The target is a YugN-like family protein from an unclassified Bacillus.

Target sequence: MKFESYGFNQLTAELNRLDDVMNSHGLVRAEQWDYERVNYDRKFELQEGVFYLRVQGYSVEGDVGSHKAVIKLLVPLLGKHYYPHGLEYGEGEHFPASLIKQCEKTLAAVKAELDEFNGL

Starting nanobody (VHH), numbered sequentially along the chain: EVQLQASGGGLVQAGGSLRLSCAASGRLAEGYYIAWFRQAPGKEREFVTAINLLTGRTSYTDSVKGRFTISRDNAKNTVYLEMNSLKPEDTAVYYCATEDPWVWRPPDSEEGYVYWGQGTQVTVSS

In silico complex, binder last:
């Protein structure tokens, strides 16, 4: 599932601030770090299964690992963990309505905090 | 969903040139790599080159550096592979592939690519 209406796909942030804001909302930067890309996941363990809210980004200035790197964010994703494929967000995937609402609240809060840092 | 179509293969003499195209239908996500892989008869499929669709960053396997150039045309939703100074060892079926946003691997890792085009045959005669 994609969260296209939350203004993430044009949002930039300095990596230091991005890490702080994301971490305060349970979005943990993944070990799949490289010098170009970042990946933040929040895990949800529900009766219906294991789900991840994922926010991805790439560096437009500086390398990942520099406190001065500027990251451009991509559209946030919600996926369900399936063994052995890992995560799937494909067409027809069903997500609990309470989970969707929680993700929407999380993304709105992240957006608002990042906008404040960017002077918006 | 993403559908990829590789084209532009053919028969060429050693030292010749070819241009492959990878046309995408559907919505490509920003920040993704499109890569070319190749498989010679009796060999494992191997990485050739990749380009990041947003940043334009490229990666090449050592054996093609200086001879092959990957480029993109975002307006046409197409990636090109310009192959120059072709050698008989370049003979293979060439595949284009793109990443899934949930499988984020190094650009030269086959495991990161889940959407694959049909192959196009490149044959380099000596």
């Amino acid at each position: 599932m994609k969260f296209e209406s939350y203004g993430f796909n044009q949002l930039t942030a300095e990596l230091n601030r991005l890490d702080d804001v994301m971490n305060s909302h349970g979005l943990v930067r993944a070990e799949q770090w490289d010098y170009e890309r970042v990946n933040y996941d929040r895990k949800f363990e529900l009766q219906e299964g294991v789900f991840y809210l994922r926010v991805q980004g790439y560096s437009v200035e500086g390398d990942v690992g520099s406190h001065k790197a500027v990251i451009k964010l991509l559209v946030p994703l919600l996926g369900k963990h399936y063994y052995p494929h890992g995560l799937e967000y494909g067409e027809g995937e069903h997500f609990p309505a309470s989970l969707i609402k929680q993700c929407e609240k999380t993304l709105a809060a992240v957006k608002a905090e990042l906008d404040e840092f960017n002077g918006l | 969903e993403v559908q990829l179509q590789a084209s532009g293969g053919g028969l060429v003499q050693a030292g010749g040139s070819l241009r492959l195209s990878c046309a995408a239908s559907g919505r490509l996500a920003e920040g993704y790599y499109i890569a070319w892989f190749r498989q010679a008869p009796g060999k494992e499929r191997e990485f050739v080159t990749a380009i990041n669709l947003l940043t334009g960053r490229t990666s090449y396997t050592d054996s093609v550096k200086g001879r092959f150039t990957i480029s993109r045309d975002n307006a046409k939703n197409t990636v090109y592979l310009e192959m120059n100074s072709l050698k008989p060892e370049d003979t293979a079926v060439y595949y284009c592939a793109t990443e899934d946003p949930w499988v984020w691997r190094p650009p030269d890792s086959e495991e990161g690519y889940v959407y694959w085009g049909q192959g196009t045959q490149v044959t380099v005669s000596s």

All structures here are models, and every statement about binding is a prediction drawn from them, not a measurement.

## Mutant 1: CDR1 and CDR3

E30R+Y33G+R105K was predicted to leave binding about where it started. In CDR1, the binder's Y33 had hydrogen-bonded to target E36 and rested against target R37, and glycine kept neither contact. R30 lost the glutamate's faint touch on target K72 and L74. In CDR3, K105 only grazed the target, where R105 had made a backbone hydrogen bond to R37.

The pose shifted, and the binder's W104 left target Q56 for a hydrogen bond to the backbone of target E31. That rearrangement may have offset the losses. The starting sequence remained the working design.

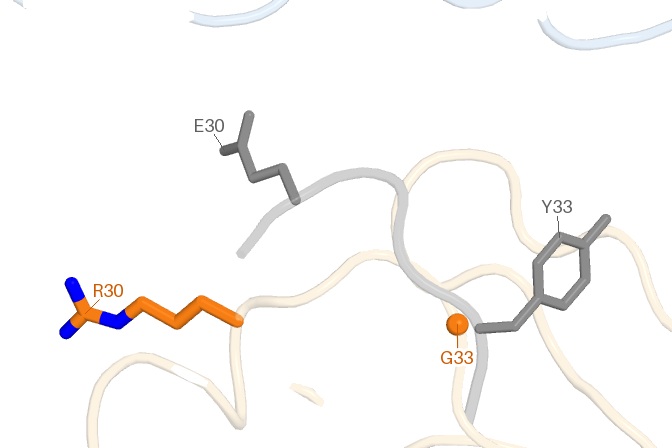
E30R and Y33G, with the old binder laid onto the new pose and no target residue near enough to draw; close-ups show old side chains in gray, new ones in orange and target residues in blue. The close-ups each come from a single predicted structure, whose polar contacts are dashed; the discussion ignores those that don't recur across predictions.

## Mutant 2: CDR2 and CDR3

T55I+W102Y+W104T was likely detrimental to binding, relative to the working design. The model could not place this mutant with confidence, so only the old contacts offered clues. The binder's T55 had lain against target Y58, W104 against target R37 and Q56, and W102 across target R54, L77, L78, G79, L87 and Y89. Shrinking both tryptophans at once plausibly removed too much contact surface. The swaps were dropped.

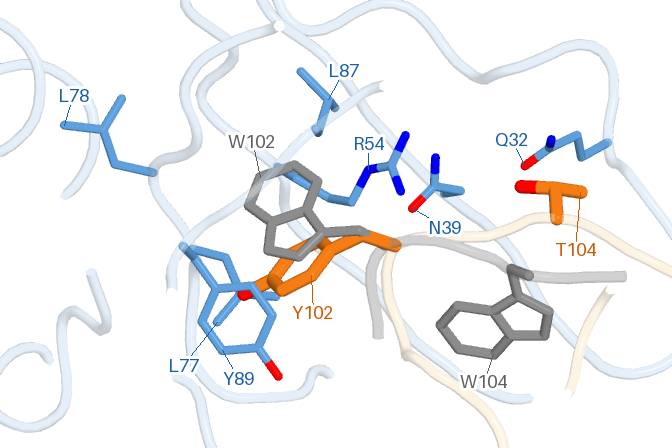
W102Y and W104T laid onto the earlier pose, with target N39, R54, L77, L78, L87 and Y89.

## Mutant 3: the middle of CDR3

P101E+W102D+W104F against the working design gave the predicted advantage to the working design. Again no reliable pose emerged. The binder's P101 and W102 had both touched target L77, within a largely nonpolar patch. A carboxylate is costly to strip of water, so the short, charged D102 was probably a poor substitute for a broad indole ring, though its effect was not isolated. Nothing was kept.

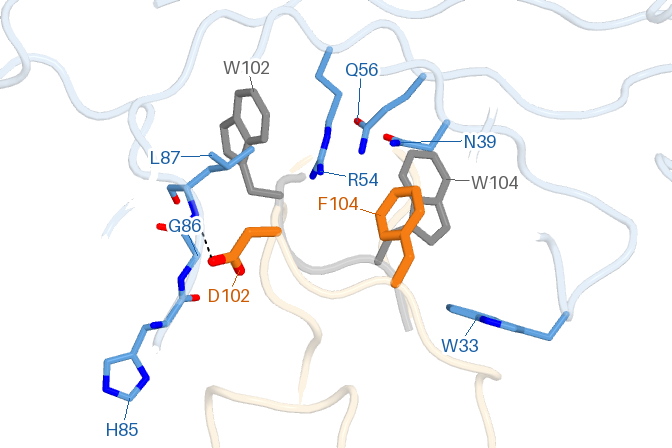
W102D and W104F, with target W33, N39, R54, Q56 and L87.

## Mutant 4: CDR1 and late CDR3

In the R27D+Y32G+E111K mutant, the modelled interaction with the target was strengthened. Reversing the charge at binder position 27 exchanged a salt bridge with target E4 for one with target K2. The binder's Y32 had only brushed target Q56, and G32 brushed R37 instead, while neighbouring G31 gained a backbone hydrogen bond to R37. Glycine may have let CDR1 settle closer.

Position 111 made no lasting contact with either charge. No swap could be credited alone, and all three entered the working design.

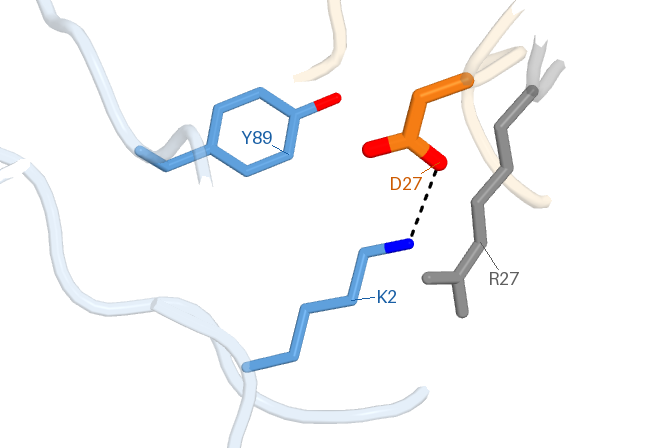
R27D, with the old binder laid onto the new pose, beside target K2 and Y89.

## Mutant 5: along CDR3

As a result of E99W+P101D+P106W, much predicted affinity was lost, and no dependable pose was found. The binder's E99 had formed a salt bridge with target R37, which tryptophan cannot do. P101 had contacted target L77 and Y89, with backbone hydrogen bonds to R54 and Q56, and P106 had leaned on target W33. Lost charge pairing and added bulk could both have contributed. The working design stood.

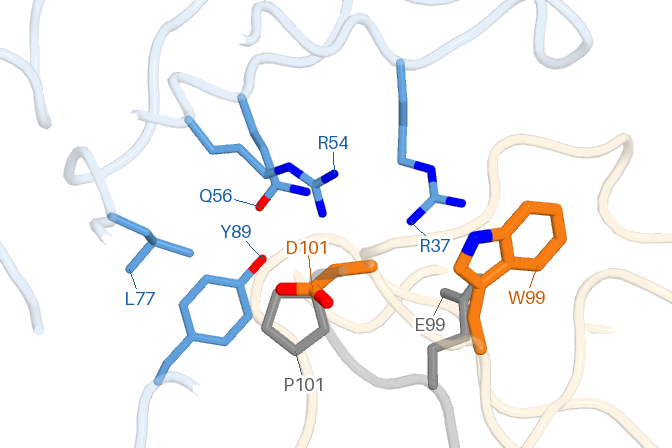
P101D and E99W, with target R37, R54, Q56, L77 and Y89.

## Mutant 6: position 99

E99Y had a plain consequence for the modelled complex: a loss in binding. Tyrosine still hydrogen-bonded to target R37, but the salt bridge was gone. So were the binder's G31 backbone bond to R37 and P101's contacts with target L77 and Y89.

New contacts, including a salt bridge from binder R57 to target D63, did not make up the difference. This single swap suggested that R37 is better served by a negative charge than by a bulky neutral partner. E99 stayed.

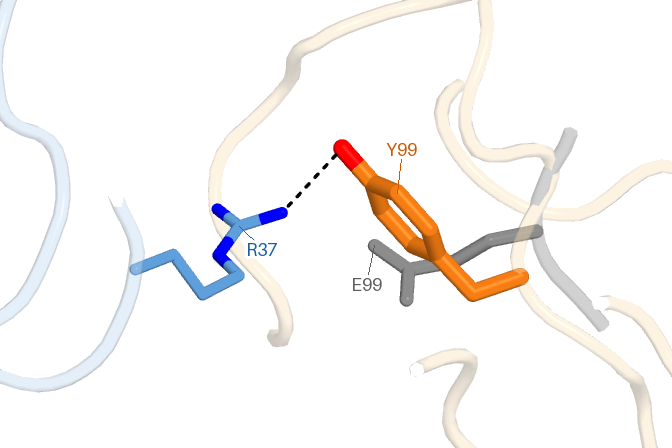
E99Y beside target R37.

## Mutant 7: position 106

With P106G, predicted binding improved greatly. The binder's proline had sat against target W33, whereas glycine only skimmed W33, D34 and R37. Next door, the binder's R105 gave up its backbone hydrogen bond to R37 and took over the contact with W33.

Proline restricts the backbone and glycine frees it, so the loop may have relaxed into a better fit, with the long arginine side chain against the tryptophan ring. G106 joined the working design.

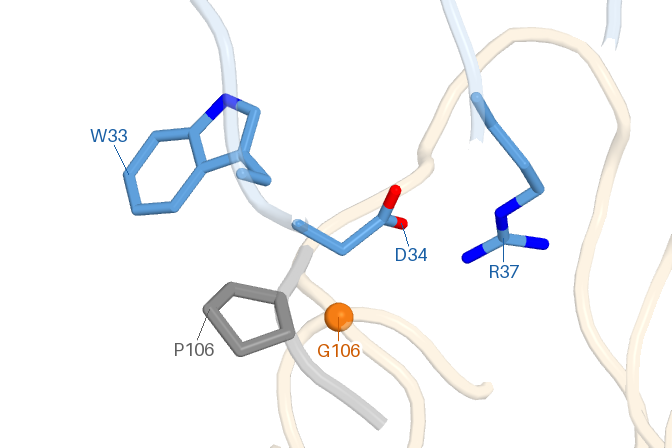
P106G, with target W33, D34 and R37.

## Mutant 8: aromatic swaps in CDR2 and CDR3

L54F+R57Y+W102Y was likely neutral for binding. The binder's F54 kept the leucine's contact with target Y58, and Y57 lay against target Y35 and E36 without the arginine's salt bridge to E36. Y102 covered less of the tryptophan's patch, retaining target L77 and Y89, but hydrogen-bonded to target K2.

The pose shifted, with Y102 taking over P101's backbone bonds to target R54 and Q56, and binder E30 reaching target Y58 and K72. Tyrosine at 102 thus seemed tolerable in this company. The working design was unchanged.

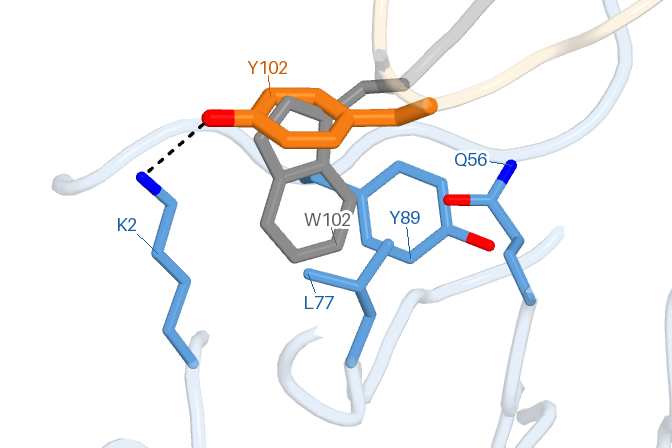
W102Y, with the old binder laid onto the new pose, near target K2, Q56, L77 and Y89.

## Mutant 9: positions 27, 31 and 101

Comparing D27Y+G31S+P101F with the working design gave the latter a large predicted advantage. The mutant had no trustworthy pose. Y27 removed the charge that had paired with target K2, S31 added a side chain where the binder's backbone bonded to target R37, and F101 put a large ring where proline had met target L77 and Y89. Their effects could not be separated, and none was kept.

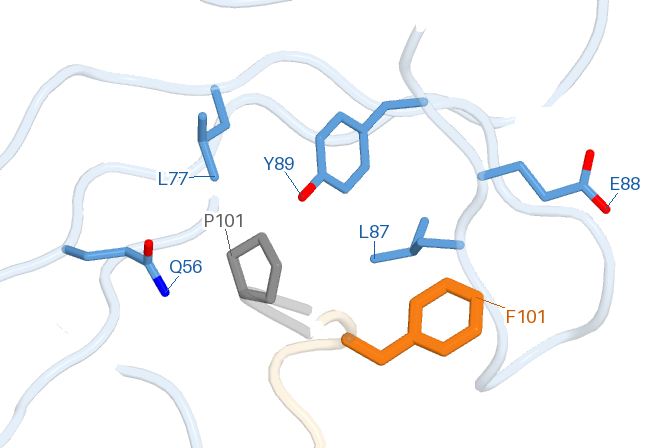
P101F laid onto the earlier pose, with target Q56, L77, L87, E88 and Y89.

## Mutant 10: positions 101, 105 and 106

In the P101E+R105G+G106P mutant, the computed interaction was greatly weakened. The binder's E101 preserved the proline's contacts, while binder E30 lost a hydrogen bond to the backbone of target V75. The restored P106 returned to target W33, and G105 bonded through its backbone to target R37.

This was the arrangement from before mutant 7, so undoing that gain probably explained much of the decline, although the other two swaps may have added to it. The mutant was discarded.

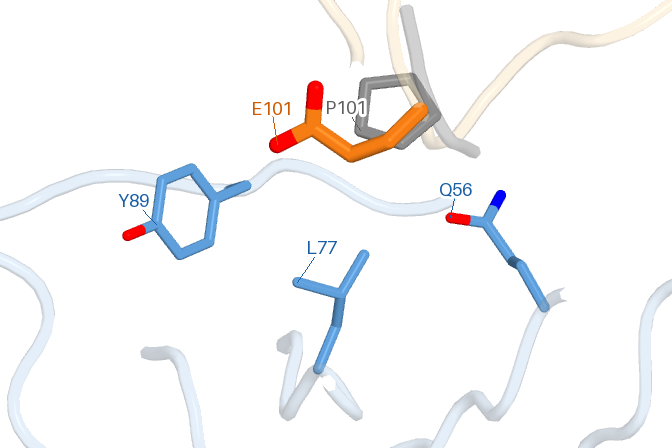
P101E, with target Q56, L77 and Y89.

## Mutant 11: position 31

G31A cost the binder some predicted affinity. Alanine kept the backbone hydrogen bond to target R37, but binder E30 lost its bond to target V75, and binder P101 slipped off target L77. The added methyl group may have nudged the loops out of place in this background. The swap was not taken up here.

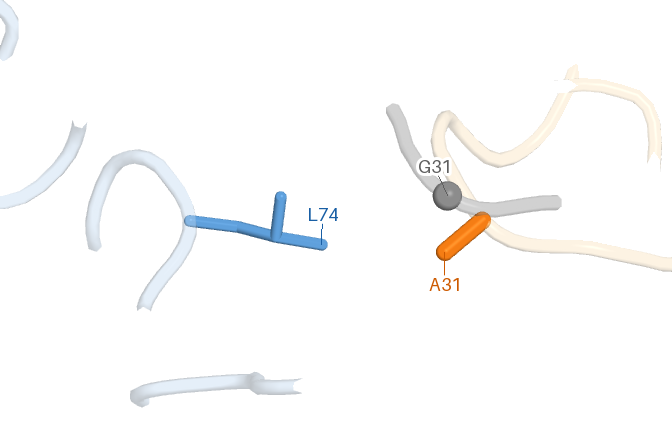
G31A near target L74.

## Mutant 12: position 101

P101Y made essentially no difference to predicted complex formation. Tyrosine retained the backbone bonds to target R54 and Q56 and the contacts with L77 and Y89. It also reached target K2, both lying against it and hydrogen-bonding to it. The binder's E30 lost its bond to target V75, perhaps cancelling that benefit. The working design kept its proline.

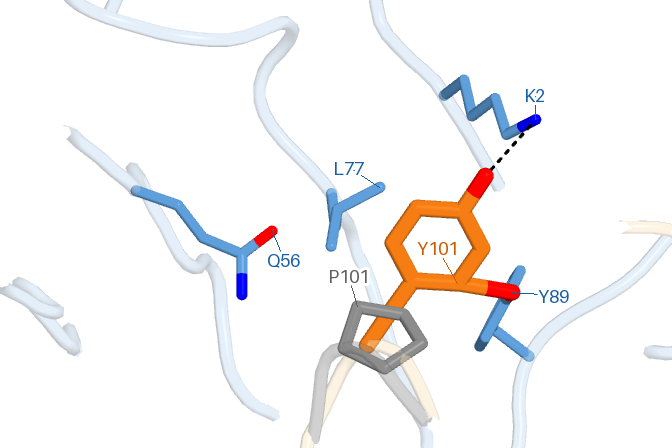
P101Y, with target K2, Q56, L77 and Y89.

## Mutant 13: positions 31, 100 and 101

For G31A+D100S+P101Y, the prediction was that binding improved. The binder's A31 and Y101 made the same contacts as they had singly, and E30 again lost its bond to target V75. D100 had lightly touched target Y89, while S100 made no stable contact.

Alone, G31A had been unfavourable and P101Y neutral, so the gain pointed to D100S or to the swaps acting together. Removing a charge with no partner might have helped, but the contacts did not explain the result. All three were carried into the working design.

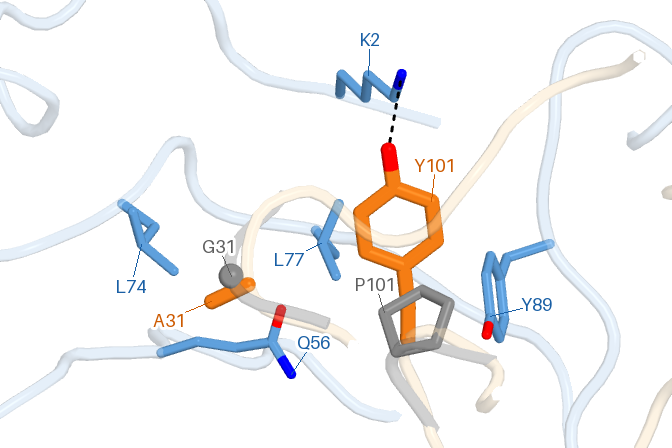
P101Y and G31A, with target K2, Q56, L74, L77 and Y89.

## Mutant 14: CDR1 and CDR2

A31V+Y33F+R57G was likely to be strongly detrimental to binding, and its pose was uncertain. F33 lacked the hydroxyl with which the binder's Y33 had bonded to target E36, and G57 removed another side chain that had rested on E36. Branched V31 may also have crowded the backbone bond to target R37. Since mutant 1 had tolerated losing Y33, the hydroxyl alone was a doubtful explanation. The swaps were dropped.

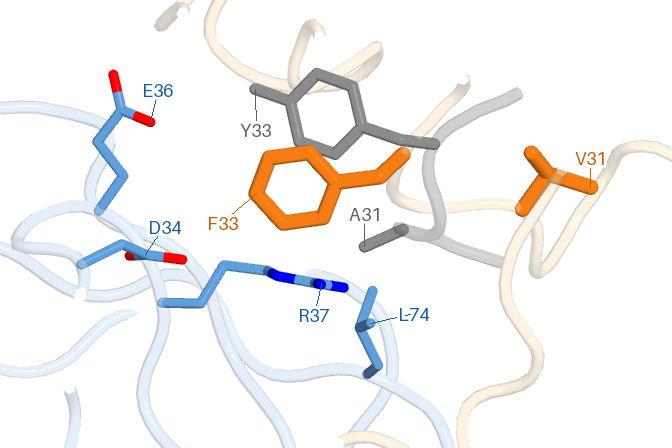
Y33F and A31V, with target D34, E36, R37 and L74.

## Mutant 15: positions 30, 100 and 106

Between E30P+S100G+G106V and the working design, the prediction favoured the working design. P30 lost the glutamate's contact with target L74, G100 grazed target E88, and V106 only brushed target W33. The binder's Y101 and W102 gained backbone bonds to target E88, and V103 met target L87, but these did not compensate. Valine may have restricted the loop as proline seemed to, though it was not tested alone. Nothing was carried forward.

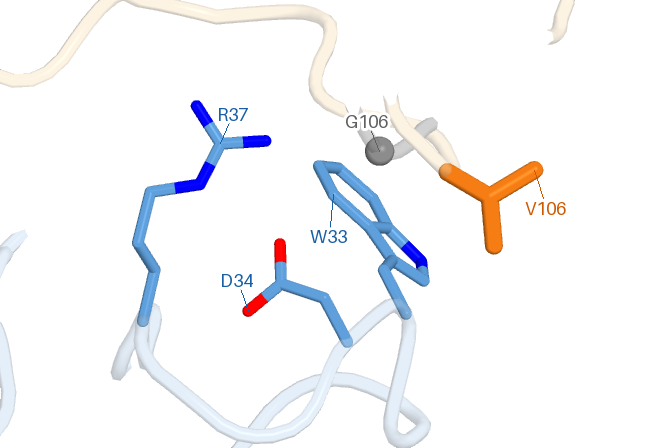
G106V, with target W33, D34 and R37.

## Mutant 16: position 100

As a result of S100F, a large share of predicted affinity was lost. The serine had made no steady contact, and the new ring scarcely reached target E88. Elsewhere, binder Y101 lost its hydrogen bond to target K2, E30 left target L74, and Y33 no longer lay against target E36. New hydrogen bonds from binder N52 and T55 to E36 were not enough. The bulky ring probably displaced the neighbouring loops, and S100 stayed.

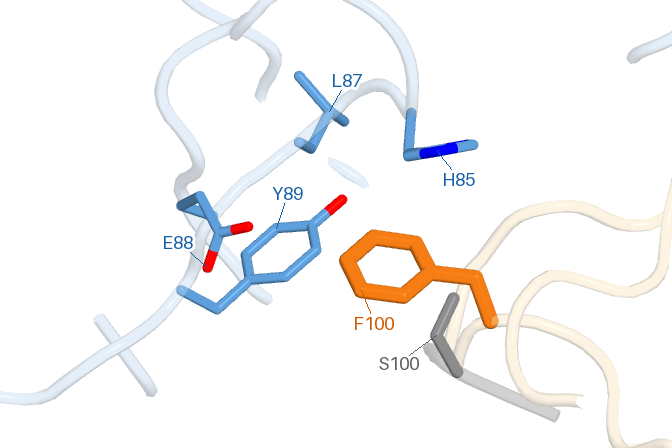
S100F, with target H85, L87, E88 and Y89.

## What the predictions favour

The best design was mutant 13, which carried R27D+G31A+Y32G+D100S+P101Y+P106G+E111K. It was predicted to bind far better than the start, with a confidently modelled interface.

Final sequence: EVQLQASGGGLVQAGGSLRLSCAASGDLAEAGYIAWFRQAPGKEREFVTAINLLTGRTSYTDSVKGRFTISRDNAKNTVYLEMNSLKPEDTAVYYCATESYWVWRGPDSEKGYVYWGQGTQVTVSS

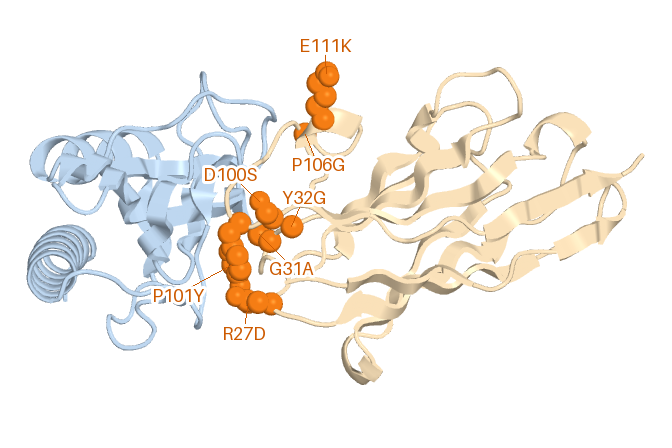
The final complex, with the target in pale blue, the binder in pale orange and side chains that differ from the start as orange spheres.

The predictions favoured a CDR3 that laid aromatic side chains across the target's strands. The binder's W102 covered the patch around target L77, L87 and Y89, and W104 lay on target R37, N39 and Q56. Position 101 supplied backbone bonds to target R54 and Q56 with either proline or tyrosine, and tyrosine also reached K2.

Around that core, the favoured design paired binder E99 with target R37 and binder D27 with target K2. Binder Y33 and R57 met target E36, L54 and T55 met target Y58, and R105 met target W33, although several of these could change in mutants that held level. Glycine at binder position 106 gave the clearest single gain, and small residues at 31, 32 and 100 suited the final combination.

The predictions argued against proline at 106, a bulky ring at 100 and loss of the acid at 99. With less certainty, because the swaps came in groups, they also disfavoured replacing both CDR3 tryptophans at once or going beyond alanine at 31.